Side-chain edits to a nanobody modelled against a Pseudomonas NIPSNAP family protein

The starting design was a 119-residue nanobody (VHH), modelled against a helical stretch and a neighbouring strand of a NIPSNAP family containing protein from Pseudomonas.

Target sequence: MITCHVRYVIDPYQISAFESYSRQWIEVVTRMGGEHHGYFLPAEGANNIAYCLFSFPSLADYENYRRKAEQDPECVELITQATEQRFIVSYERSFLRPVLE

Starting nanobody: QLQLQESGPGLVKPSETLSLTCTVSGGSISKPFVTSGWIRQPPGKGLEWIGHILSNRYTIYEPSLENRVTISVDTSKNQFSLKLSSVTAADTAVYYCARHEWWSGVDHRGQGTLVTVSS

The predicted pose of the binder on its target:
């Protein structure tokens, strides 16, 4: 099991756009064989930091997900929206070994 | 190793078109989820975003420039270009080509080329 952690720096004036983006990615990852653990948006403290977490059985399965995403019209549209609207300022991916239970 | 190299004239006359090319080596401009674009730094000022093109050829420009700017791609040469029409002295700047890779989150930027708008 491998977990992808993403830390986002987002535009605090475009939280609604990022939230809509997040919901669509949860659906995409799930139908592409991942287990999505959710997006976590600003509530208290910093107003511009968000996180997401999702898992695949292996890095090989994650690579298959990326290749599927590259051909998927919904994923292309999501990245186009983020690029056009600029609600994501920057982000960082880490690949982690989960400890659950 | 991925590299970006700007090329084009360093001097452009007022009212003419500024034209620059970025040559990419060590990676494809057609790779899915790659953004190719241009930024500039006028003398004594910060970086200004000009625009970018996504690998599906979707273009996005800075609103104040959109009537004068065109970004295009030549996949056969692995190059992308900037055309900025009707230039004035305010367009004098160091111009940088840039690339963003969505999967890695990595940004690449060329060394920059000074373009001076002068008679």
């Amino acid at each position: 099991m491998i977990t992808c952690h993403v830390r986002y720096v987002i535009d605090p004036y475009q939280i609604s756009a990022f939230e809509s983006y997040s919901r669509q990615w949860i659906e995409v990852v799930t139908r592409m064989g991942g287990e999505h653990h959710g997006y976590f948006l600003p509530a208290e403290g910093a107003n511009n930091i968000a996180y997401c977490l999702f898992s695949f059985p292996s890095l090989a399965d994650y690579e298959n997900y990326r290749r599927k995403a590259e051909q998927d019209p919904e994923c292309v549209e999501l990245i186009t929206q983020a690029t056009e609207q600029r609600f994501i300022v920057s982000y960082e991916r880490s690949f982690l070994r989960p400890v659950l239970e | 190793q991925l590299q970006l190299q700007e090329s084009g004239p360093g001097l452009v006359k007022p009212s003419e078109t500024l034209s620059l090319t970025c040559t990419v080596s060590g990676g494809s401009i057609s790779k899915p989820f790659v953004t190719s674009g241009w930024i500039r730094q006028p003398p004594g000022k910060g970086l200004e975003w000009i625009g970018h093109i996504l690998s599906n050829r979707y273009t996005i420009y800075e609103p104040s420039l959109e009537n004068r700017v065109t970004i295009s791609v030549d996949t056969s040469k692995n190059q992308f270009s900037l055309k900025l029409s009707s230039v004035t002295a305010a367009d004098t700047a160091v111009y940088y080509c840039a690339r963003h890779e969505w999967w890695s989150g990595v940004d690449h930027r060329g060394q920059g080329t000074l373009v001076t708008v002068s008679s």

All structures and outcomes here were computed, and none was confirmed by experiment. Residues are numbered sequentially along each chain, not by an antibody scheme.

In CDR1, Pro32 rested against target Glu70, and Phe33 sat among target Ala69, Glu70, Cys75, Val76 and Ile79. CDR2 residues His52, Leu54, Tyr58 and Ile60 together covered target Thr80, Thr83 and Glu84, while framework Trp49 met target Arg86. In CDR3, His100 hydrogen-bonded to target Tyr91, and Trp102 and Trp103 reached both the helical surface and the strand carrying target Tyr91 and Arg93. Each design was built from, and compared with, the best so far, called the incumbent.

1. Asn56→Met + Trp103→Phe was strongly disfavored by the calculation. Asn56 in CDR2 had only grazed target Val76 and Thr80, whereas Trp103 had lain against target Arg66, Ala69, Glu70 and Arg93 and hydrogen-bonded to Glu70. The variant had no reliable predicted pose. Phenylalanine is smaller and lacks the indole NH donor, a plausible cause, although the two edits were not separated.

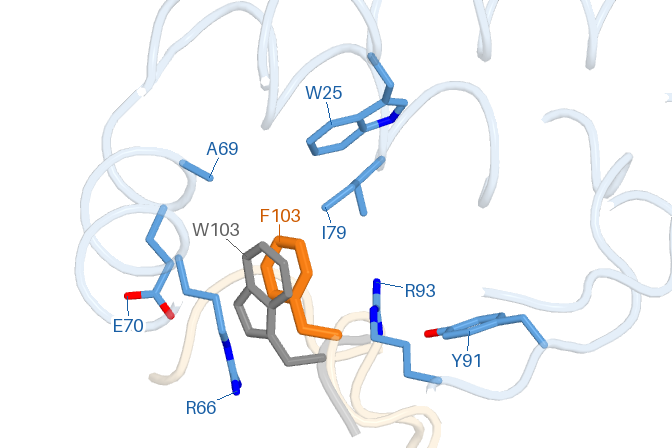
Trp103→Phe laid onto the incumbent's pose near target Arg66, Ala69, Glu70 and Arg93, with the old side chain gray, the new one orange and target residues blue. Dashes in these pictures mark polar contacts in a single prediction; the description keeps to bonds found in a majority of the models.

2. Trp103→Asp, on its own, was also heavily disfavored. No dependable complex emerged. Aspartate would replace a broad ring with a short carboxylate, probably giving up the packing around target Ala69 and putting negative charge near target Glu70, the former hydrogen-bond partner.

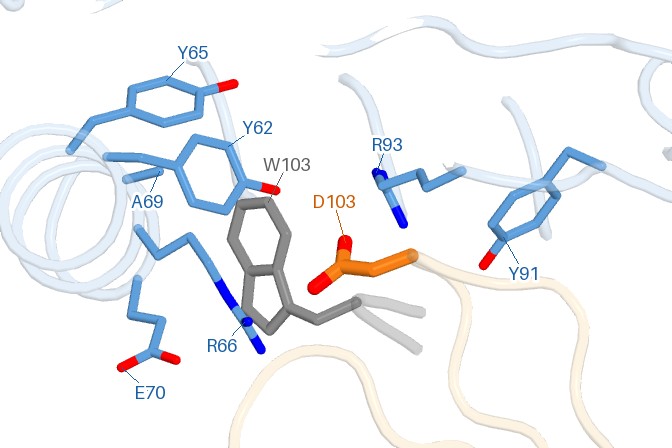
Trp103→Asp overlaid on the incumbent's pose, with target Tyr65, Arg66, Ala69, Glu70 and Arg93.

3. The calculation strongly disfavored Pro32→Leu + Glu101→Arg. Pro32 had leaned on target Glu70, and Glu101 in CDR3 had just brushed target Tyr91. The variant could not be placed with confidence. Removing proline may have loosened CDR1, or the charge reversal may have disturbed CDR3.

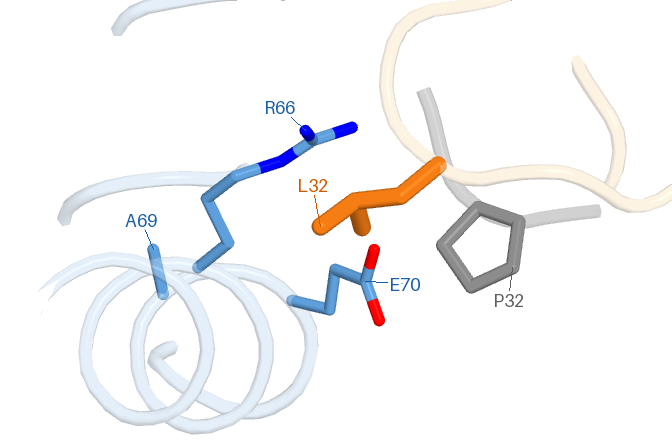
Pro32→Leu superimposed on the incumbent's pose beside target Arg66, Ala69 and Glu70.

4. Phe33→Tyr + Ile60→His was disfavored by a wide margin. Phe33 had occupied the largely nonpolar patch around target Ala69, Cys75, Val76 and Ile79, and Ile60 had touched target Thr83 and Glu84. The new pose was too uncertain to interpret. Burying a tyrosine hydroxyl without a partner could be costly, but this pair alone could not assign the blame.

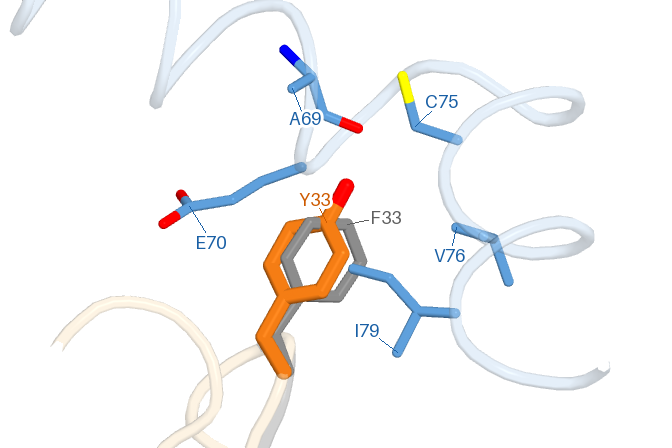
Phe33→Tyr laid onto the incumbent's pose among target Ala69, Glu70, Cys75, Val76 and Ile79.

5. Phe33→Ile came out strongly disfavored. Isoleucine kept the position hydrophobic, yet no convincing pose resulted. A shorter, β-branched side chain probably could not span target Ala69 to Ile79 as the flat phenyl ring had.

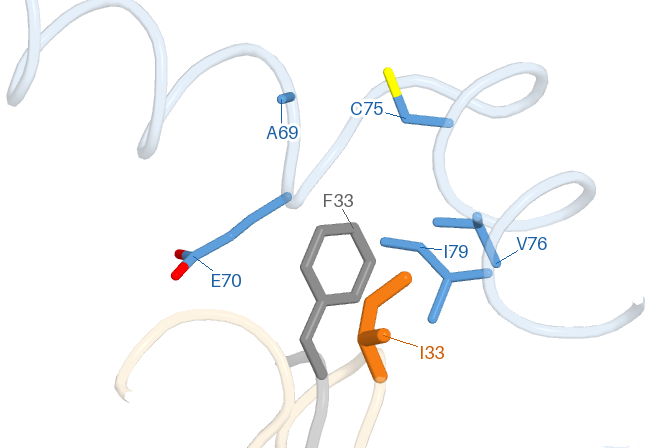
Phe33→Ile with target Ala69, Glu70, Cys75, Val76 and Ile79.

6. With Phe33→Val, the design was again sharply disfavored. Its placement on the target was unresolved. Valine is smaller still and would likely leave a gap beside target Cys75, Val76 and Ile79, suggesting that size and shape mattered along with hydrophobicity.

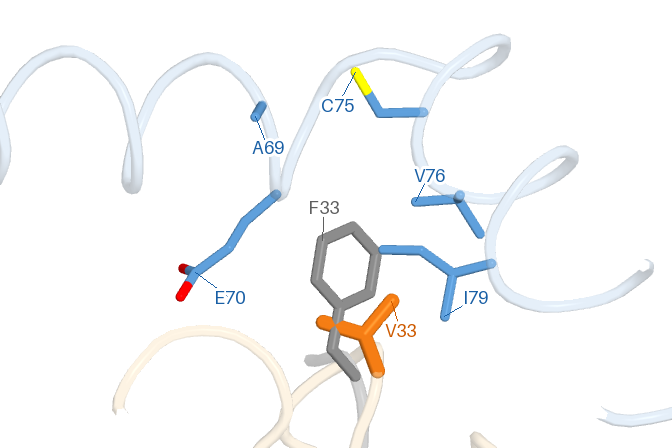
Phe33→Val beside target Ala69, Cys75, Val76 and Ile79.

7. The calculation heavily disfavored Phe33→Asn. It gave no trustworthy arrangement of the two chains. A small amide offers little surface to target Val76 and Ile79 and is costly to remove from water, so it presumably suited this patch in neither size nor polarity.

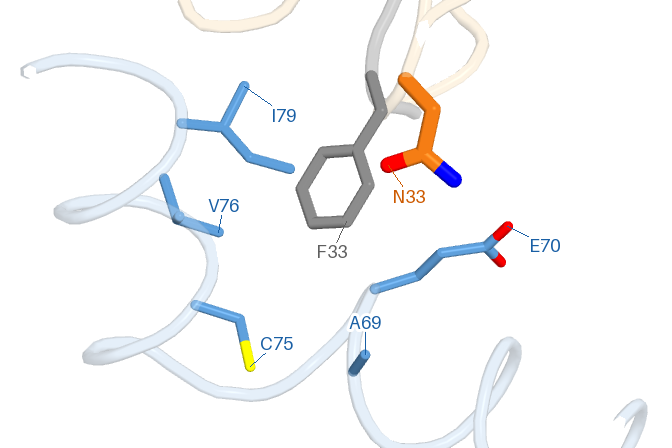
Phe33→Asn overlaid on the incumbent's pose near target Ala69, Cys75, Val76 and Ile79.

8. Glu101→Leu was strongly disfavored. The glutamate's faint contact with target Tyr91 did not explain why a reliable pose vanished. Both leucine here and arginine in design 3 removed a negative charge, so a role in CDR3 shape or electrostatics was possible. The starting design remained the incumbent.

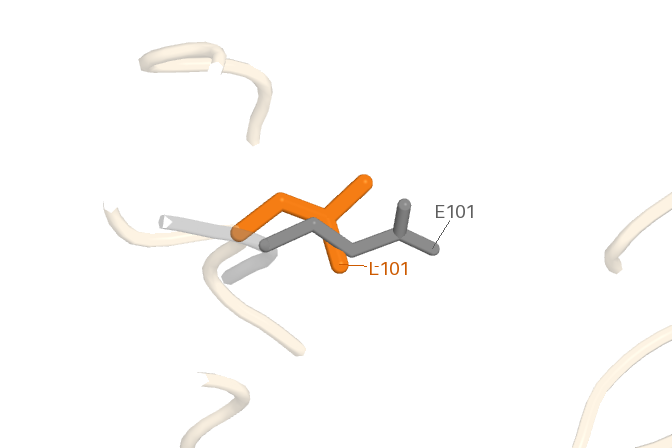
Glu101→Leu laid onto the incumbent's pose, with no target residue close enough to draw.

9. Ser104→Glu was favored by the calculation and became the incumbent. This CDR3 serine had skimmed target Arg93, and the glutamate lightly touched both Arg66 and Arg93 of the target. Nearby, binder Trp102 gained packing against target Trp25 and Arg93, and binder Trp103 gained a backbone hydrogen bond with target Arg66. An acid near two arginines may have helped seat the loop, with the benefit arriving partly through its neighbours.

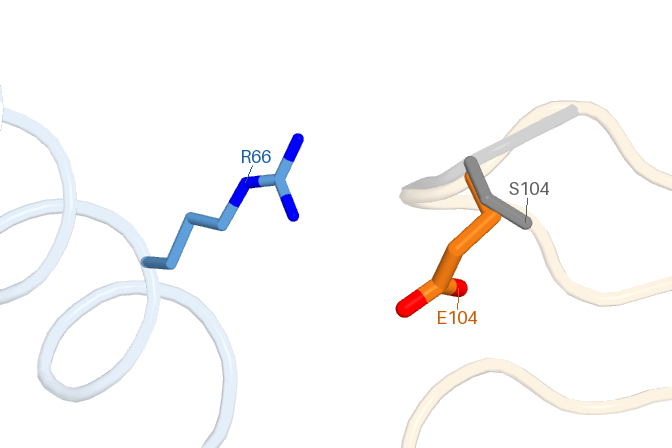
Ser104→Glu next to target Arg66.

10. Phe33→Tyr, made alone on the new incumbent, was strongly disfavored. The contacts around target Ala69, Cys75, Val76 and Ile79 gave way to an undetermined pose. The only addition was a hydroxyl, which suggested that the patch lacked either room or a polar partner for it. This edit could therefore have accounted for design 4.

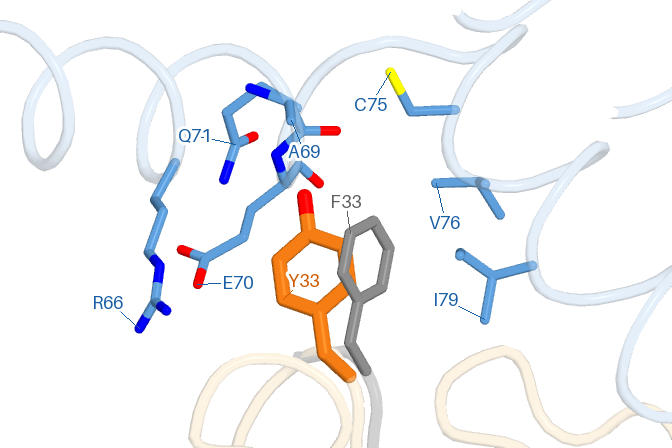
Phe33→Tyr superimposed on the incumbent's pose, with target Ala69, Glu70, Cys75, Val76 and Ile79.

11. Trp103→Glu + Gly105→Leu was disfavored by a large margin. In the incumbent, Trp103 covered target Tyr65, Arg66, Ala69 and Glu70, while Gly105 in CDR3 scarcely reached target Tyr91. No credible pose remained. Glutamate probably shared aspartate's problems in design 2, though replacing a flexible glycine could also have strained the loop.

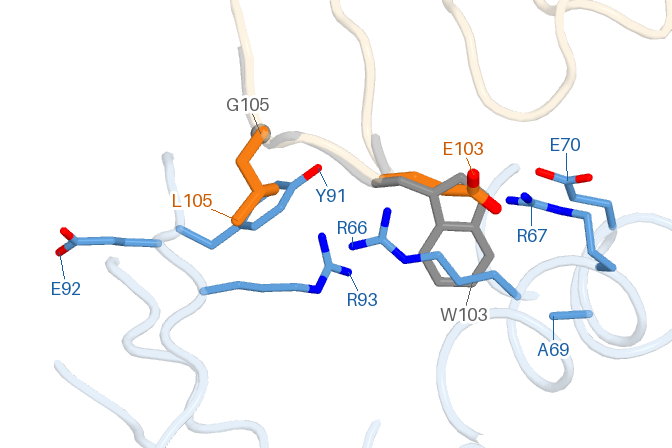
Trp103→Glu + Gly105→Leu laid onto the incumbent's pose near target Arg66, Glu70, Tyr91 and Arg93.

12. The calculation favored Tyr58→Ile + Ile60→His, and both edits were carried forward. In the incumbent, Tyr58 packed only against target Thr80, a contact that isoleucine preserved. His60 kept the old isoleucine's contact with target Glu84 but not with Thr83. With no new partners, the contacts did not explain the gain. A compact aliphatic group may have suited the threonine methyl, and a polar imidazole the glutamate, but neither edit was isolated. The result also showed that an edit from a disfavored pair, as His60 was in design 4, could belong to a favored one.

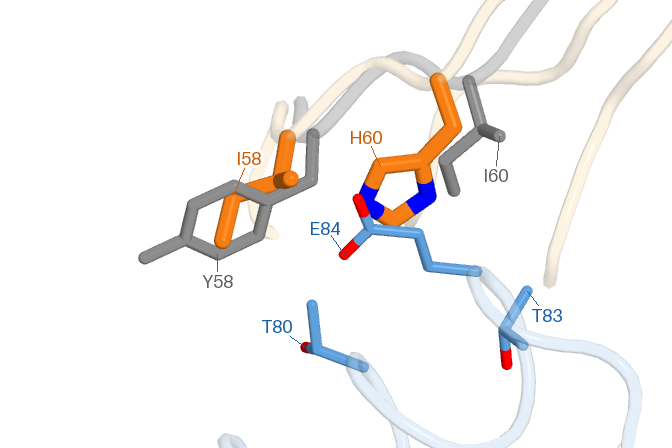
Tyr58→Ile + Ile60→His alongside target Thr80, Thr83 and Glu84.

13. Ser55→Phe was favored and joined the incumbent. The CDR2 serine had made no consistent contact with the target, whereas phenylalanine settled against target Val76. Since binder Phe33 already met that valine, the added ring plausibly widened an existing hydrophobic contact.

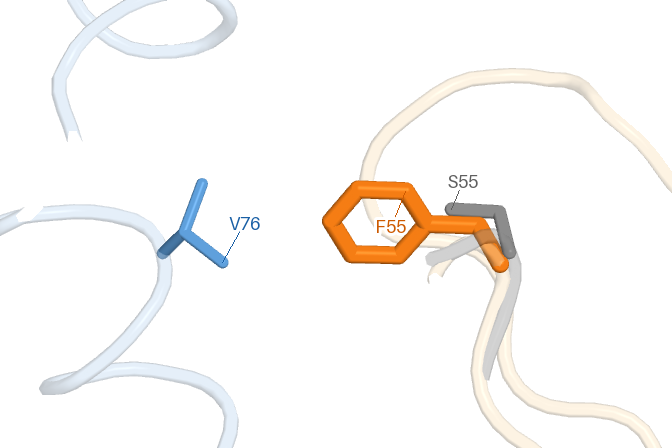
Ser55→Phe beside target Val76.

14. Trp102→Gly + Trp103→Ile was heavily disfavored. Trp102 had nestled among target Trp25, Ile79, Tyr91 and Arg93, with backbone hydrogen bonds to the latter two, and Trp103 had covered target Tyr65, Arg66, Ala69 and Glu70. The variant had no dependable placement. Backbone bonds need no particular side chain in principle, but removing both indoles probably took away the packing that held the loop in position.

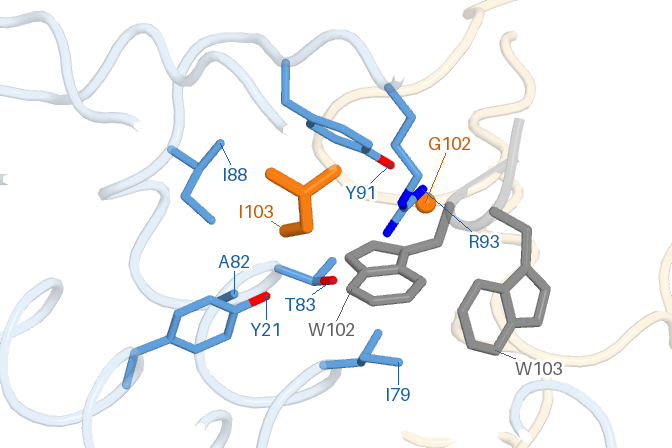
Trp102→Gly + Trp103→Ile overlaid on the incumbent's pose, with target Tyr21, Ile79, Tyr91 and Arg93.

15. The calculation likewise strongly disfavored Trp102→Tyr + Trp103→Gly. Keeping an aromatic residue to face target Trp25 and Ile79 was not enough to secure a pose. Glycine offered no side chain for target Ala69 and Glu70, which might alone have explained the outcome, so tolerance for tyrosine at binder position 102 remained unknown.

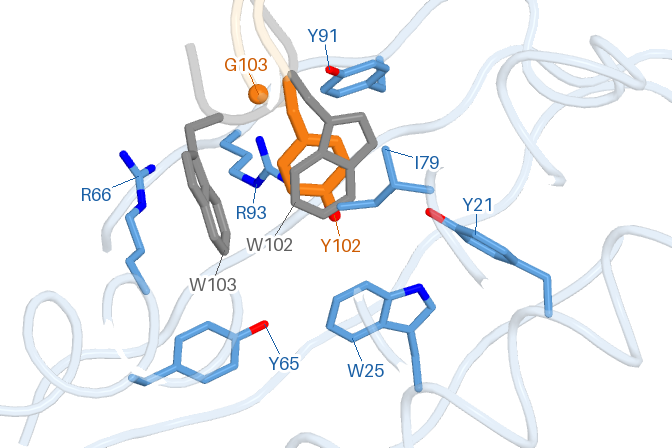
Trp102→Tyr + Trp103→Gly laid onto the incumbent's pose among target Trp25, Tyr65, Arg66, Ile79, Tyr91 and Arg93.

16. Asn56→Glu + Ile58→Leu was sharply disfavored. Here a pose persisted, and leucine still met target Thr80, but glutamate lost the asparagine's light touch on target Val76 and Thr80. Farther away, binder Trp102 lost its packing against target Trp25 and Arg93. The added charge or altered branching in CDR2 may have shifted the nanobody at CDR3's expense.

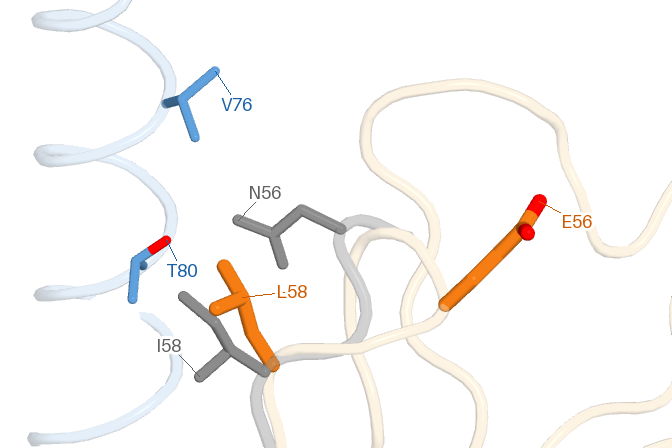
Asn56→Glu + Ile58→Leu near target Val76 and Thr80.

17. Leu54→Tyr was strongly disfavored by the calculation. Locally it looked attractive: tyrosine retained leucine's packing against target Thr80 and Thr83 and added hydrogen bonds to the target backbone at Thr80 and Glu84. However, binder Ile58 lost target Thr80, and binder Trp102 traded its packing with target Trp25 and Arg93 for Tyr21. The larger side chain seemingly made its new bonds by displacing more valuable contacts.

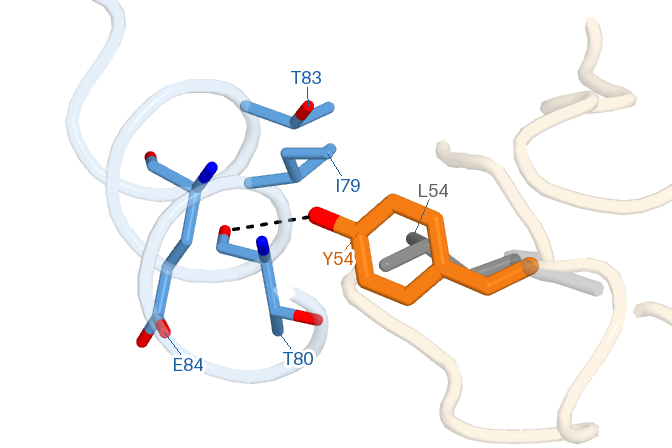
Leu54→Tyr with target Ile79, Thr80, Thr83 and Glu84.

The best overall was design 13, carrying Ser55→Phe + Tyr58→Ile + Ile60→His + Ser104→Glu. The calculation strongly favored it over the start, although confidence in its predicted interface was moderate.

Final nanobody: QLQLQESGPGLVKPSETLSLTCTVSGGSISKPFVTSGWIRQPPGKGLEWIGHILFNRITHYEPSLENRVTISVDTSKNQFSLKLSSVTAADTAVYYCARHEWWEGVDHRGQGTLVTVSS

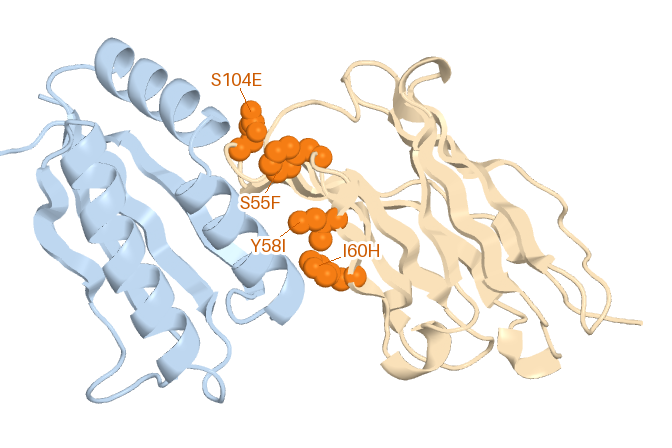
The whole final complex, with the target pale blue, the binder pale orange and the side chains that differ from the start as orange spheres.

Against this target, the predictions favored an interface built on three aromatic binder residues. Phe33 met the nonpolar patch at target Ala69, Val76 and Ile79. Trp102 lay among target Trp25, Ile79, Tyr91 and Arg93, and Trp103 covered the helix around target Ala69 while hydrogen-bonding to Glu70. Single edits supported Phe33 and Trp103 directly, whereas the case for Trp102 rested on paired edits and its contacts. Binder His100 and backbone hydrogen bonds tied CDR3 to the target strand.

Around that core, the predictions favored an acid at binder position 104 near target Arg66 and Arg93, a hydrophobic ring at 55 against target Val76, and leucine at 54 with the Ile58 and His60 pair along target Thr80 to Glu84. They disfavored smaller or more polar residues at binder position 33, replacing Trp103, removing Glu101, and enlarging Leu54 to tyrosine. Both designs that cost binder Trp102 its packing against target Trp25 and Arg93 while keeping a pose were strongly disfavored, including the one that gained hydrogen bonds elsewhere.